Student: The target is tRNA (Adenine22-N1)-methyltransferase from Peptococcus: MSLSERLEAIAAYVPKGGTLADIACDHALLARSLTARGHVSKAIAADLRAEPLRRAKVAAQSEGLSSERLIFRQGNGLEILAPGECDVIVISGVGGKLIQKMLDQVPQVVDQAKRLILSPQRSPWMVRRWASEHQFRIVDERVIMENGYFYEVIVLEPGSAGPPLSDVAIHLGPVLAAGEDLFTRQYLAWRKEADQRALAHMRKVAAENPAVQAKIDYLLCIWQSWEEEYDGFNG

The starting minibinder is: MSRIDRLIEFLREAFAGDPSLLEALIDMIEEDADEYDDDDDQADGRILYYVDFFLGDDYDDELDEFIASIR

Modelled complex:
């Protein structure tokens, strides 16, 4: 079974031999692939929707995957897990706000996980803000392009985060913002151009809307601080 | 109906907050879309980024479902 580039990036962060929870799994391609490879000892694939799970079960059976090694659960977010049941929790394919809500709803499950691998469809800064406000560290980040869109993978582990993350680190990602590889630099340039264009548009309407002015001030501060903290794009 | 027109229609129907904030966002989207070809994936990604940054807190679940429906 071949995974998309995004799912392969997520898979690369799943430790070998551990137990995996694949949350909001859709057709459970990640859980099925890692189980088939023998990469994980056990996987739990969960989704709120019955039909994707039914199709995933049929596919897993045709792939010869044992129901003792790959378990399907229908339910809401992390509520389907017992504390300590899985070493690694993956949440991908949903927005950052929903990820935050899932993590907040079942802290006893989250606090016993050894690693969270989070790939929000949008609002990645909400995931980083959550980590900064909780006992989790950002241990790595990656950016992937899939079907014309950029997606981030954010890897968290329990532990003291130290000082709260700066606004730059929350907005851009502390690992991504410091990234020196060409693709990450291209992503940061894309982010900067998008923000500059948004600033130009927002300035036309800011006088009548204080919330718009606040967003302007935020973006200006982000990119100035990035230049100061991370040396920008060498100049 | 283009993906951008569908997005604007969704925002008008789903947004419950400050109408002038919504109109500001719609003006941004329309102006940015006019500068690019219909097939410009970068413009689509940039416009969805604006929506996410601007309104993400207000429409989390419904926006997620809509973005999935238009890719």
């Amino acid at each position: 079974m071949s995974l998309s580039e995004r799912l392969e990036a997520i898979a690369a962060y799943v430790p070998k031999g551990g137990t995996l929870a694949d949350i909001a799994c859709d057709h459970a391609l990640l859980a099925r692939s890692l189980t088939a490879r023998g990469h994980v000892s056990k996987a739990i694939a969960a989704d709120l929707r019955a039909e994707p799970l039914r199709r995933a079960k049929v596919a897993a059976q045709s792939e010869g995957l044992s129901s003792e090694r790959l378990i399907f659960r229908q339910g809401n977010g992390l509520e389907i897990l017992a504390p300590g049941e899985c070493d690694v929790i993956v949440i991908s394919g949903v927005g950052g706000k929903l990820i935050q809500k899932m993590l907040d709803q079942v802290p006893q499950v989250v606090d016993q996980a050894k690693r969270l691998i989070l790939s929000p469809q949008r609002s990645p800064w909400m995931v980083r803000r959550w980590a900064s406000e909780h006992q989790f560290r950002i241990v790595d980040e990656r950016v992937i392009m899939e079907n014309g869109y950029f997606y981030e993978v954010i890897v968290l582990e329990p532990g003291s985060a130290g000082p709260p993350l700066s606004d730059v680190a929350i907005h851009l990602g502390p690992v991504l913002a410091a990234g020196e590889d060409l693709f990450t630099r291209q992503y940061l340039a894309w982010r900067k151009e998008a923000d500059q264009r948004a600033l130009a548009h927002m300035r036309k309407v800011a006088a009548e809307n204080p919330a718009v002015q606040a967003k302007i001030d935020y973006l200006l501060c982000i990119w100035q601080s990035w230049e100061e903290e991370y040396d920008g794009f060498n100049g | 109906m283009s993906r951008i027109d569908r997005l604007i229609e969704f925002l008008r129907e789903a947004f419950a907050g400050d109408p002038s904030l919504l109109e500001a966002l719609i003006d941004m989207i329309e102006e940015d879309a006019d500068e690019y070809d219909d097939d410009d994936d970068q413009a689509d990604g940039r416009i969805l980024y604006y929506v996410d940054f601007f309104l993400g807190d207000d429409y989390d679940d419904e926006l997620d479902e809509f973005i999935a429906s238009i890719r």

Tutor: All structures here are models of the target–binder complex, and every binding outcome is predicted from them, not measured.

Student: What does Phe53Tyr + Phe54Tyr do to the binder?

Tutor: Phe53 sits among target Trp125, His171, Lys215, Tyr218 and Leu219, and Phe54 against Met202 and Lys215. Predicted affinity decreases. Tyr53 loses Lys215 and Tyr218, and both backbone hydrogen bonds to Lys215 disappear. This largely nonpolar patch may accommodate added hydroxyls poorly.

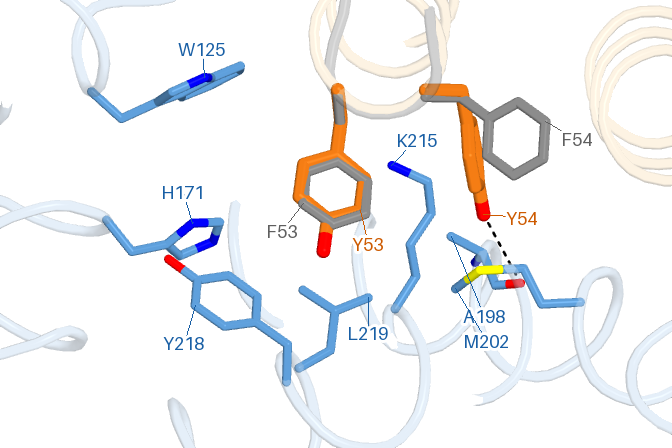
Phe53Tyr + Phe54Tyr near target Trp125, Met202, Lys215 and Tyr218, with old side chains gray, new ones orange and target residues blue. Only one of the repeated predictions is pictured each time, with dashes for its possible hydrogen bonds; the discussion ignores those that don't recur across predictions.

Student: And Asp41Thr + Tyr59Gln?

Tutor: Asp41, in the third helix, grazes target Gly148, while loop residue Tyr59 brushes Arg122. This mutant is a better predicted binder and becomes the baseline. Thr41 rests against Gly148 and Tyr149. Gln59 hydrogen-bonds to Arg122 and Ser123, and through its backbone to Lys97. Either newly engaged position could be responsible.

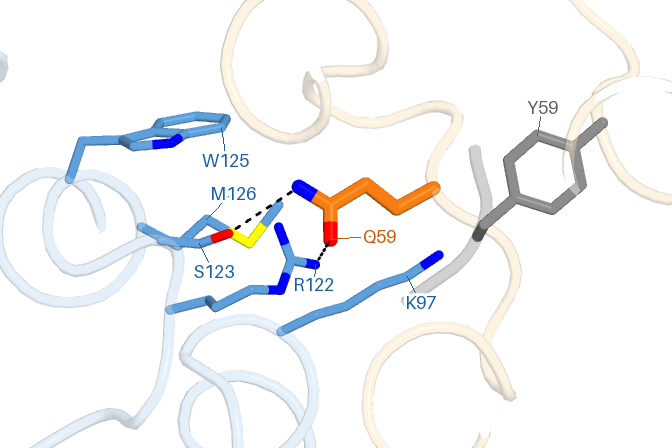
Tyr59Gln beside target Lys97, Arg122 and Ser123.

Student: What about Met28Asn + Asp52Ser?

Tutor: Met28, in the second helix, lies against target Ala198 and His201. Asp52 forms a salt bridge with Arg122 and hydrogen bonds with Ser123 and Trp125. Predicted affinity decreases sharply. Asn28 hydrogen-bonds to His201 but leaves Ala198, and Ser52 merely touches Arg122. Losing the carboxylate's network probably hurts, though Asn28 may contribute.

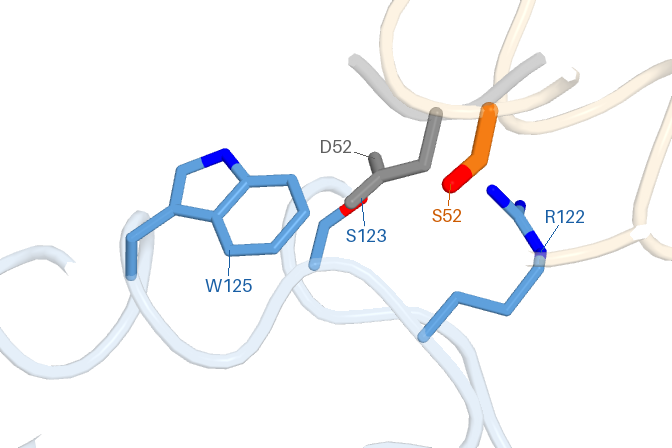
Asp52Ser with target Arg122, Ser123 and Trp125.

Student: How does Gln42Ile + Gly45Asp fare?

Tutor: Gln42 hydrogen-bonds to target Trp190, and Gly45 hardly reaches Tyr149 and Trp190. Predicted affinity is about unchanged, so the baseline stays. Ile42 finds no stable partner, while Asp45 hydrogen-bonds to Tyr149, perhaps trading one bond for another.

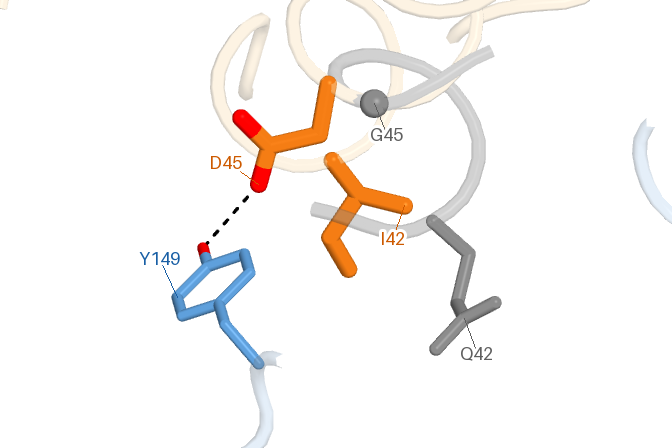
Gln42Ile + Gly45Asp near target Tyr149, with the old binder overlaid on the new pose.

Student: What happens with Thr41Asn + Asp52Leu?

Tutor: Thr41 contacts target Gly148 and Tyr149, and Asp52 links Arg122, Ser123 and Trp125. The result is a poorer predicted binder. Asn41 shifts to Asn147. Leu52 touches Arg122, but its side chain offers neither charge nor hydrogen bonds, a likely cost that cannot be separated from Asn41's.

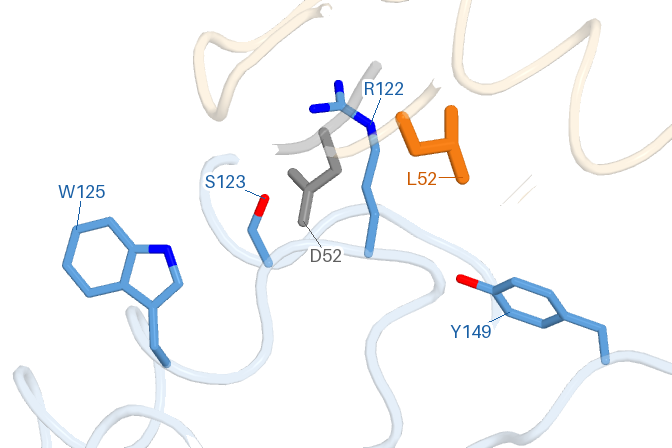
Asp52Leu among target Arg122, Ser123 and Trp125.

Student: And Arg46Gln + Asp61Ser?

Tutor: Arg46 touches target Ala194 and the like-charged Arg197, while Asp61 pairs with Lys97 and Lys101. Predicted affinity decreases. Gln46 hydrogen-bonds to Arg197 and the Trp190 backbone, but Ser61 scarcely reaches Lys101. The lost salt bridges may outweigh any relief from repulsion.

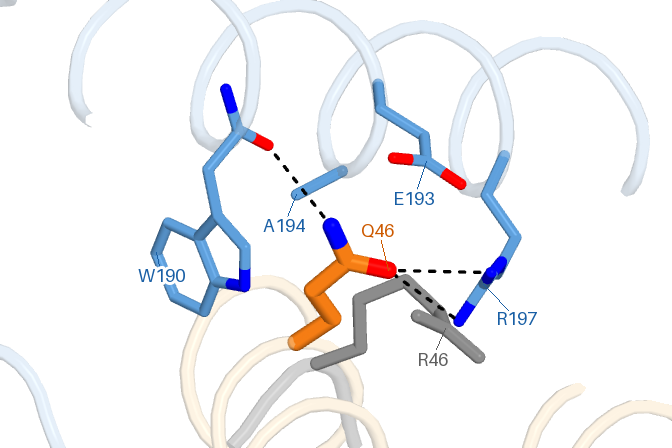
Arg46Gln beside target Trp190, Ala194 and Arg197.

Student: What does Asp44Asn do alone?

Tutor: Asp44 leans on target Tyr149 and hydrogen-bonds to it. Predicted affinity holds about steady. Asn44 keeps the packing without the bond, suggesting that neither this bond nor the charge is essential.

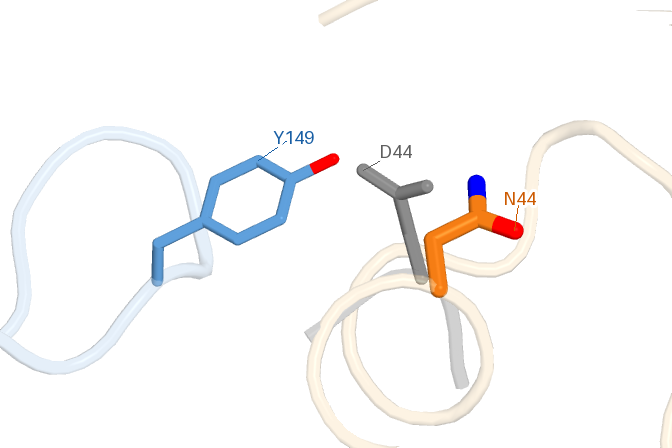
Asp44Asn next to target Tyr149.

Student: How about Gly45Ala + Tyr50His?

Tutor: Gly45 only skims target Tyr149 and Trp190, and Tyr50 covers Ala194 and Ala198. Predicted affinity increases, making this the baseline. Ala45 sets its methyl against Tyr149, and His50 hydrogen-bonds to the Ala194 backbone. Alanine also favors helices more than glycine does, so either change could help.

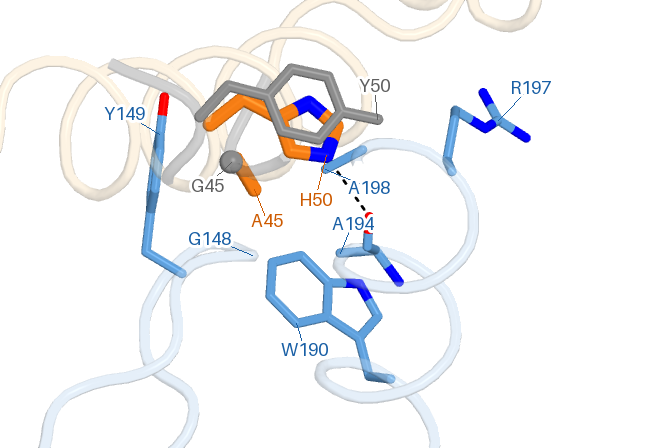
Gly45Ala + Tyr50His near target Tyr149, Trp190, Ala194 and Ala198.

Student: And Leu63Phe?

Tutor: Leu63, in the fourth helix, lies against target Arg122. The mutant is a poorer predicted binder. Phe63 retains that contact, so the local picture explains little. Distant contacts fade, including binder Leu21 with target Met202, perhaps because the ring shifts the binder.

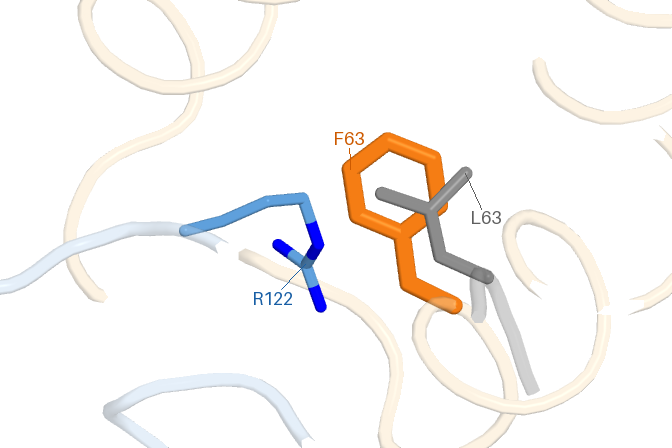
Leu63Phe against target Arg122.

Student: What comes of Asp57Glu + Leu63Ile?

Tutor: Loop residue Asp57 forms a salt bridge with target Arg129, and Leu63 meets Arg122. There is no clear change in predicted affinity, and the baseline stands. Both contacts survive, with Glu57 also reaching Trp125 and Lys97. Conserving charge and aliphatic character seems tolerated.

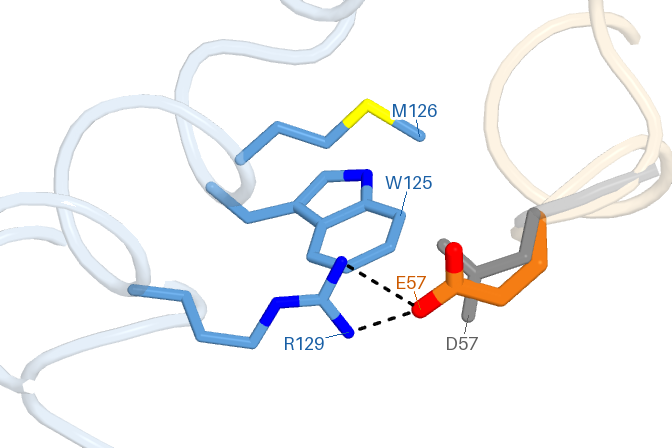
Asp57Glu with target Trp125 and Arg129.

Student: And Phe53Asp + Leu63Gln?

Tutor: Phe53 nestles against target Lys215, Tyr218 and Leu219, and Leu63 against Arg122. This is a far poorer predicted binder. Asp53 abandons that packing and sits near the target's negative Asp195, while Gln63 nearly loses Arg122. Lost nonpolar contact and charge repulsion plausibly combine.

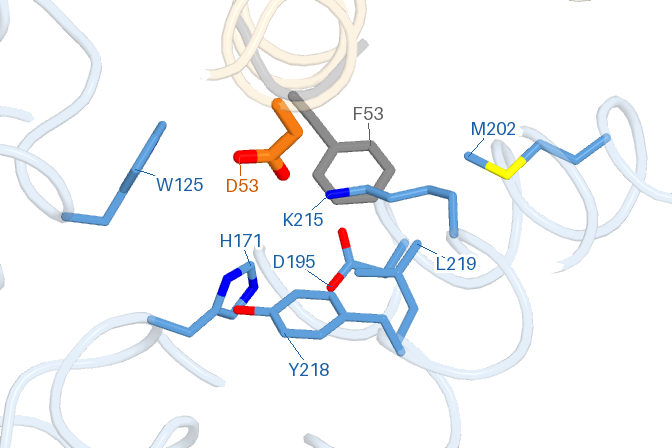
Phe53Asp among target Asp195, Lys215, Tyr218 and Leu219.

Student: What about Glu35Thr + Asp52Ala?

Tutor: Glu35 pairs with target Arg197, and Asp52 with Arg122, Ser123 and Trp125. Predicted affinity decreases greatly. The complex is too uncertain to read new contacts from, but removing acidic partners from two arginines is a plausible cause.

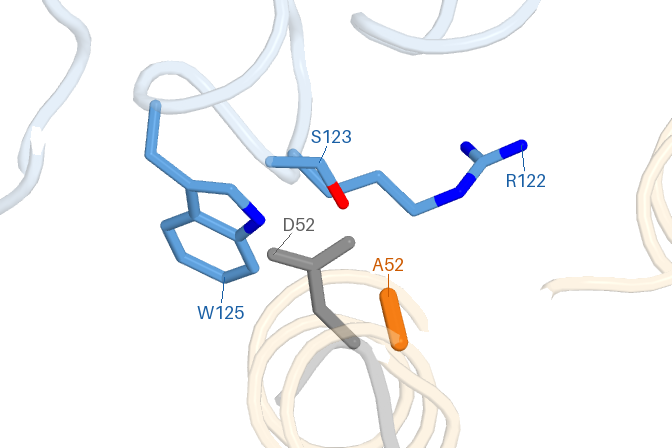
Asp52Ala with target Arg122, Ser123 and Trp125.

Student: How does Asp57Leu + Ile67Asp turn out?

Tutor: Asp57 pairs with target Arg129, and Ile67 rests on Arg122. A much poorer predicted binder results. Leu57 gives up its salt bridge and contacts Met126, while Asp67 gains one with Arg122. That gain apparently cannot compensate, and aspartate may also destabilize the fourth helix.

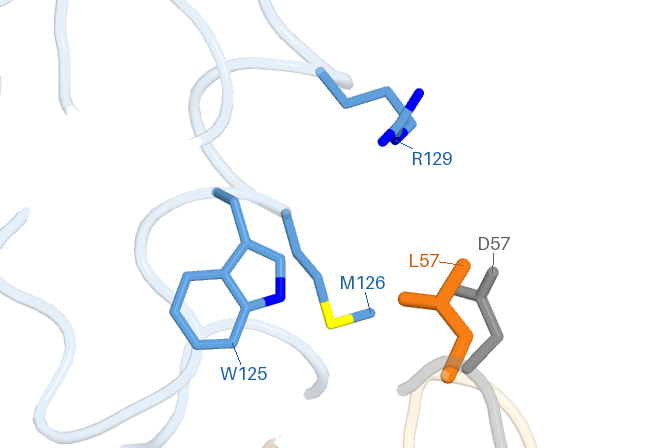
Asp57Leu near target Trp125, Met126 and Arg129.

Student: And Leu48Glu?

Tutor: Leu48, in the third helix, makes only glancing contact with target Tyr149. Predicted affinity increases, and this mutant becomes the baseline. Glu48 both packs against Tyr149 and hydrogen-bonds to it. Glutamate probably suits the spot because its methylenes can meet the ring while its carboxylate accepts a bond from the hydroxyl.

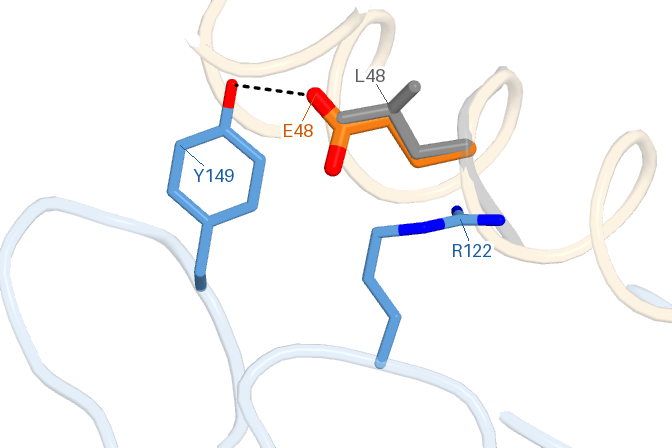
Leu48Glu beside target Arg122 and Tyr149.

Student: What does Ser20Ile do?

Tutor: Ser20, early in the second helix, touches target Val205 and hydrogen-bonds to Asn209. Predicted affinity stays roughly level, so the change is not kept. Ile20 retains Val205 but loses the bond, which appears dispensable.

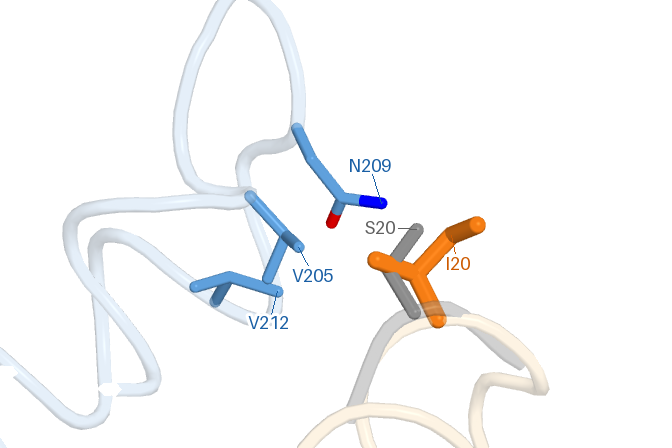
Ser20Ile near target Val205, Asn209 and Val212.

Student: And Ser20Ile + Asp60Glu?

Tutor: Ser20 contacts target Val205 and Asn209, while Asp60 just grazes Lys97. Predicted affinity decreases. Ile20 lies against both of serine's partners, and Glu60 remains marginal. Since Ile20 alone is neutral, Glu60 or the combination is implicated. Their own contacts do not explain it, though binder Asp52 loses its hydrogen bond to target Trp125.

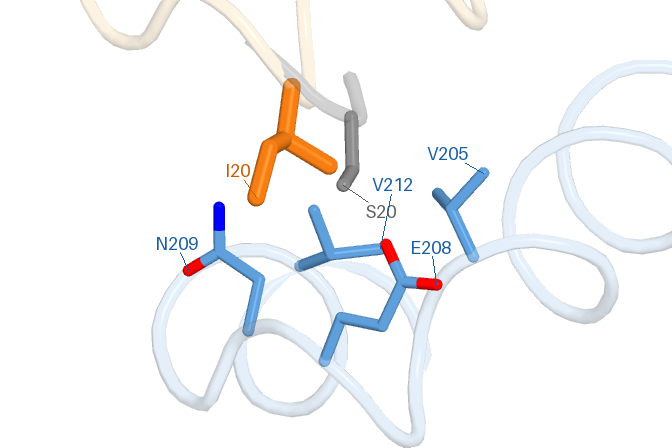
Ser20Ile with target Val205, Glu208, Asn209 and Val212.

Student: Which design comes out best overall?

Tutor: The one carrying Asp41Thr + Gly45Ala + Leu48Glu + Tyr50His + Tyr59Gln. It is a far better predicted binder than the start, with a confidently modeled interface: MSRIDRLIEFLREAFAGDPSLLEALIDMIEEDADEYDDDDTQADARIEYHVDFFLGDDQDDELDEFIASIR

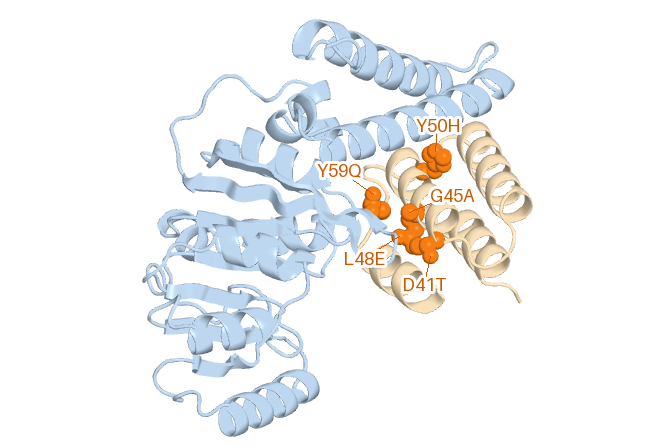
The final complex, with the target pale blue, the binder pale orange and side chains differing from the start as orange spheres.

Student: So what does this target want from a binder?

Tutor: The predictions favor a nonpolar, aromatic center: binder Phe53 and Phe54 against the patch formed by target Met202, Lys215, Tyr218 and Leu219. Binder Leu21 and Met28 extend the packing. Binder Tyr49, never varied, hydrogen-bonds to target His171, Arg191 and Asp195.

Around that center, they favor acids facing basic target residues: binder Glu31, Asp32 and Glu35 at Arg197, Asp57 at Arg129, Asp61 at Lys101 and Asp64 at Arg122. Binder Asp52 bonds to target Ser123 and Trp125, and every mutant replacing it is a poorer predicted binder, although each carries a second change.

Predicted gains accompany firmer contact at loosely engaged positions: binder Thr41, Ala45 and Glu48 near target Tyr149, and Gln59 at Ser123. His50 adds a bond to the target backbone. Of these, only Glu48 is tested alone. Binder positions 20 and 44 tolerate the substitutions tried.

The predictions argue against adding hydroxyls to both central phenylalanines, placing an acid at binder position 53, replacing the aliphatic side chain at 63 with phenylalanine, and stripping away acids that pair with the target's arginines and lysines.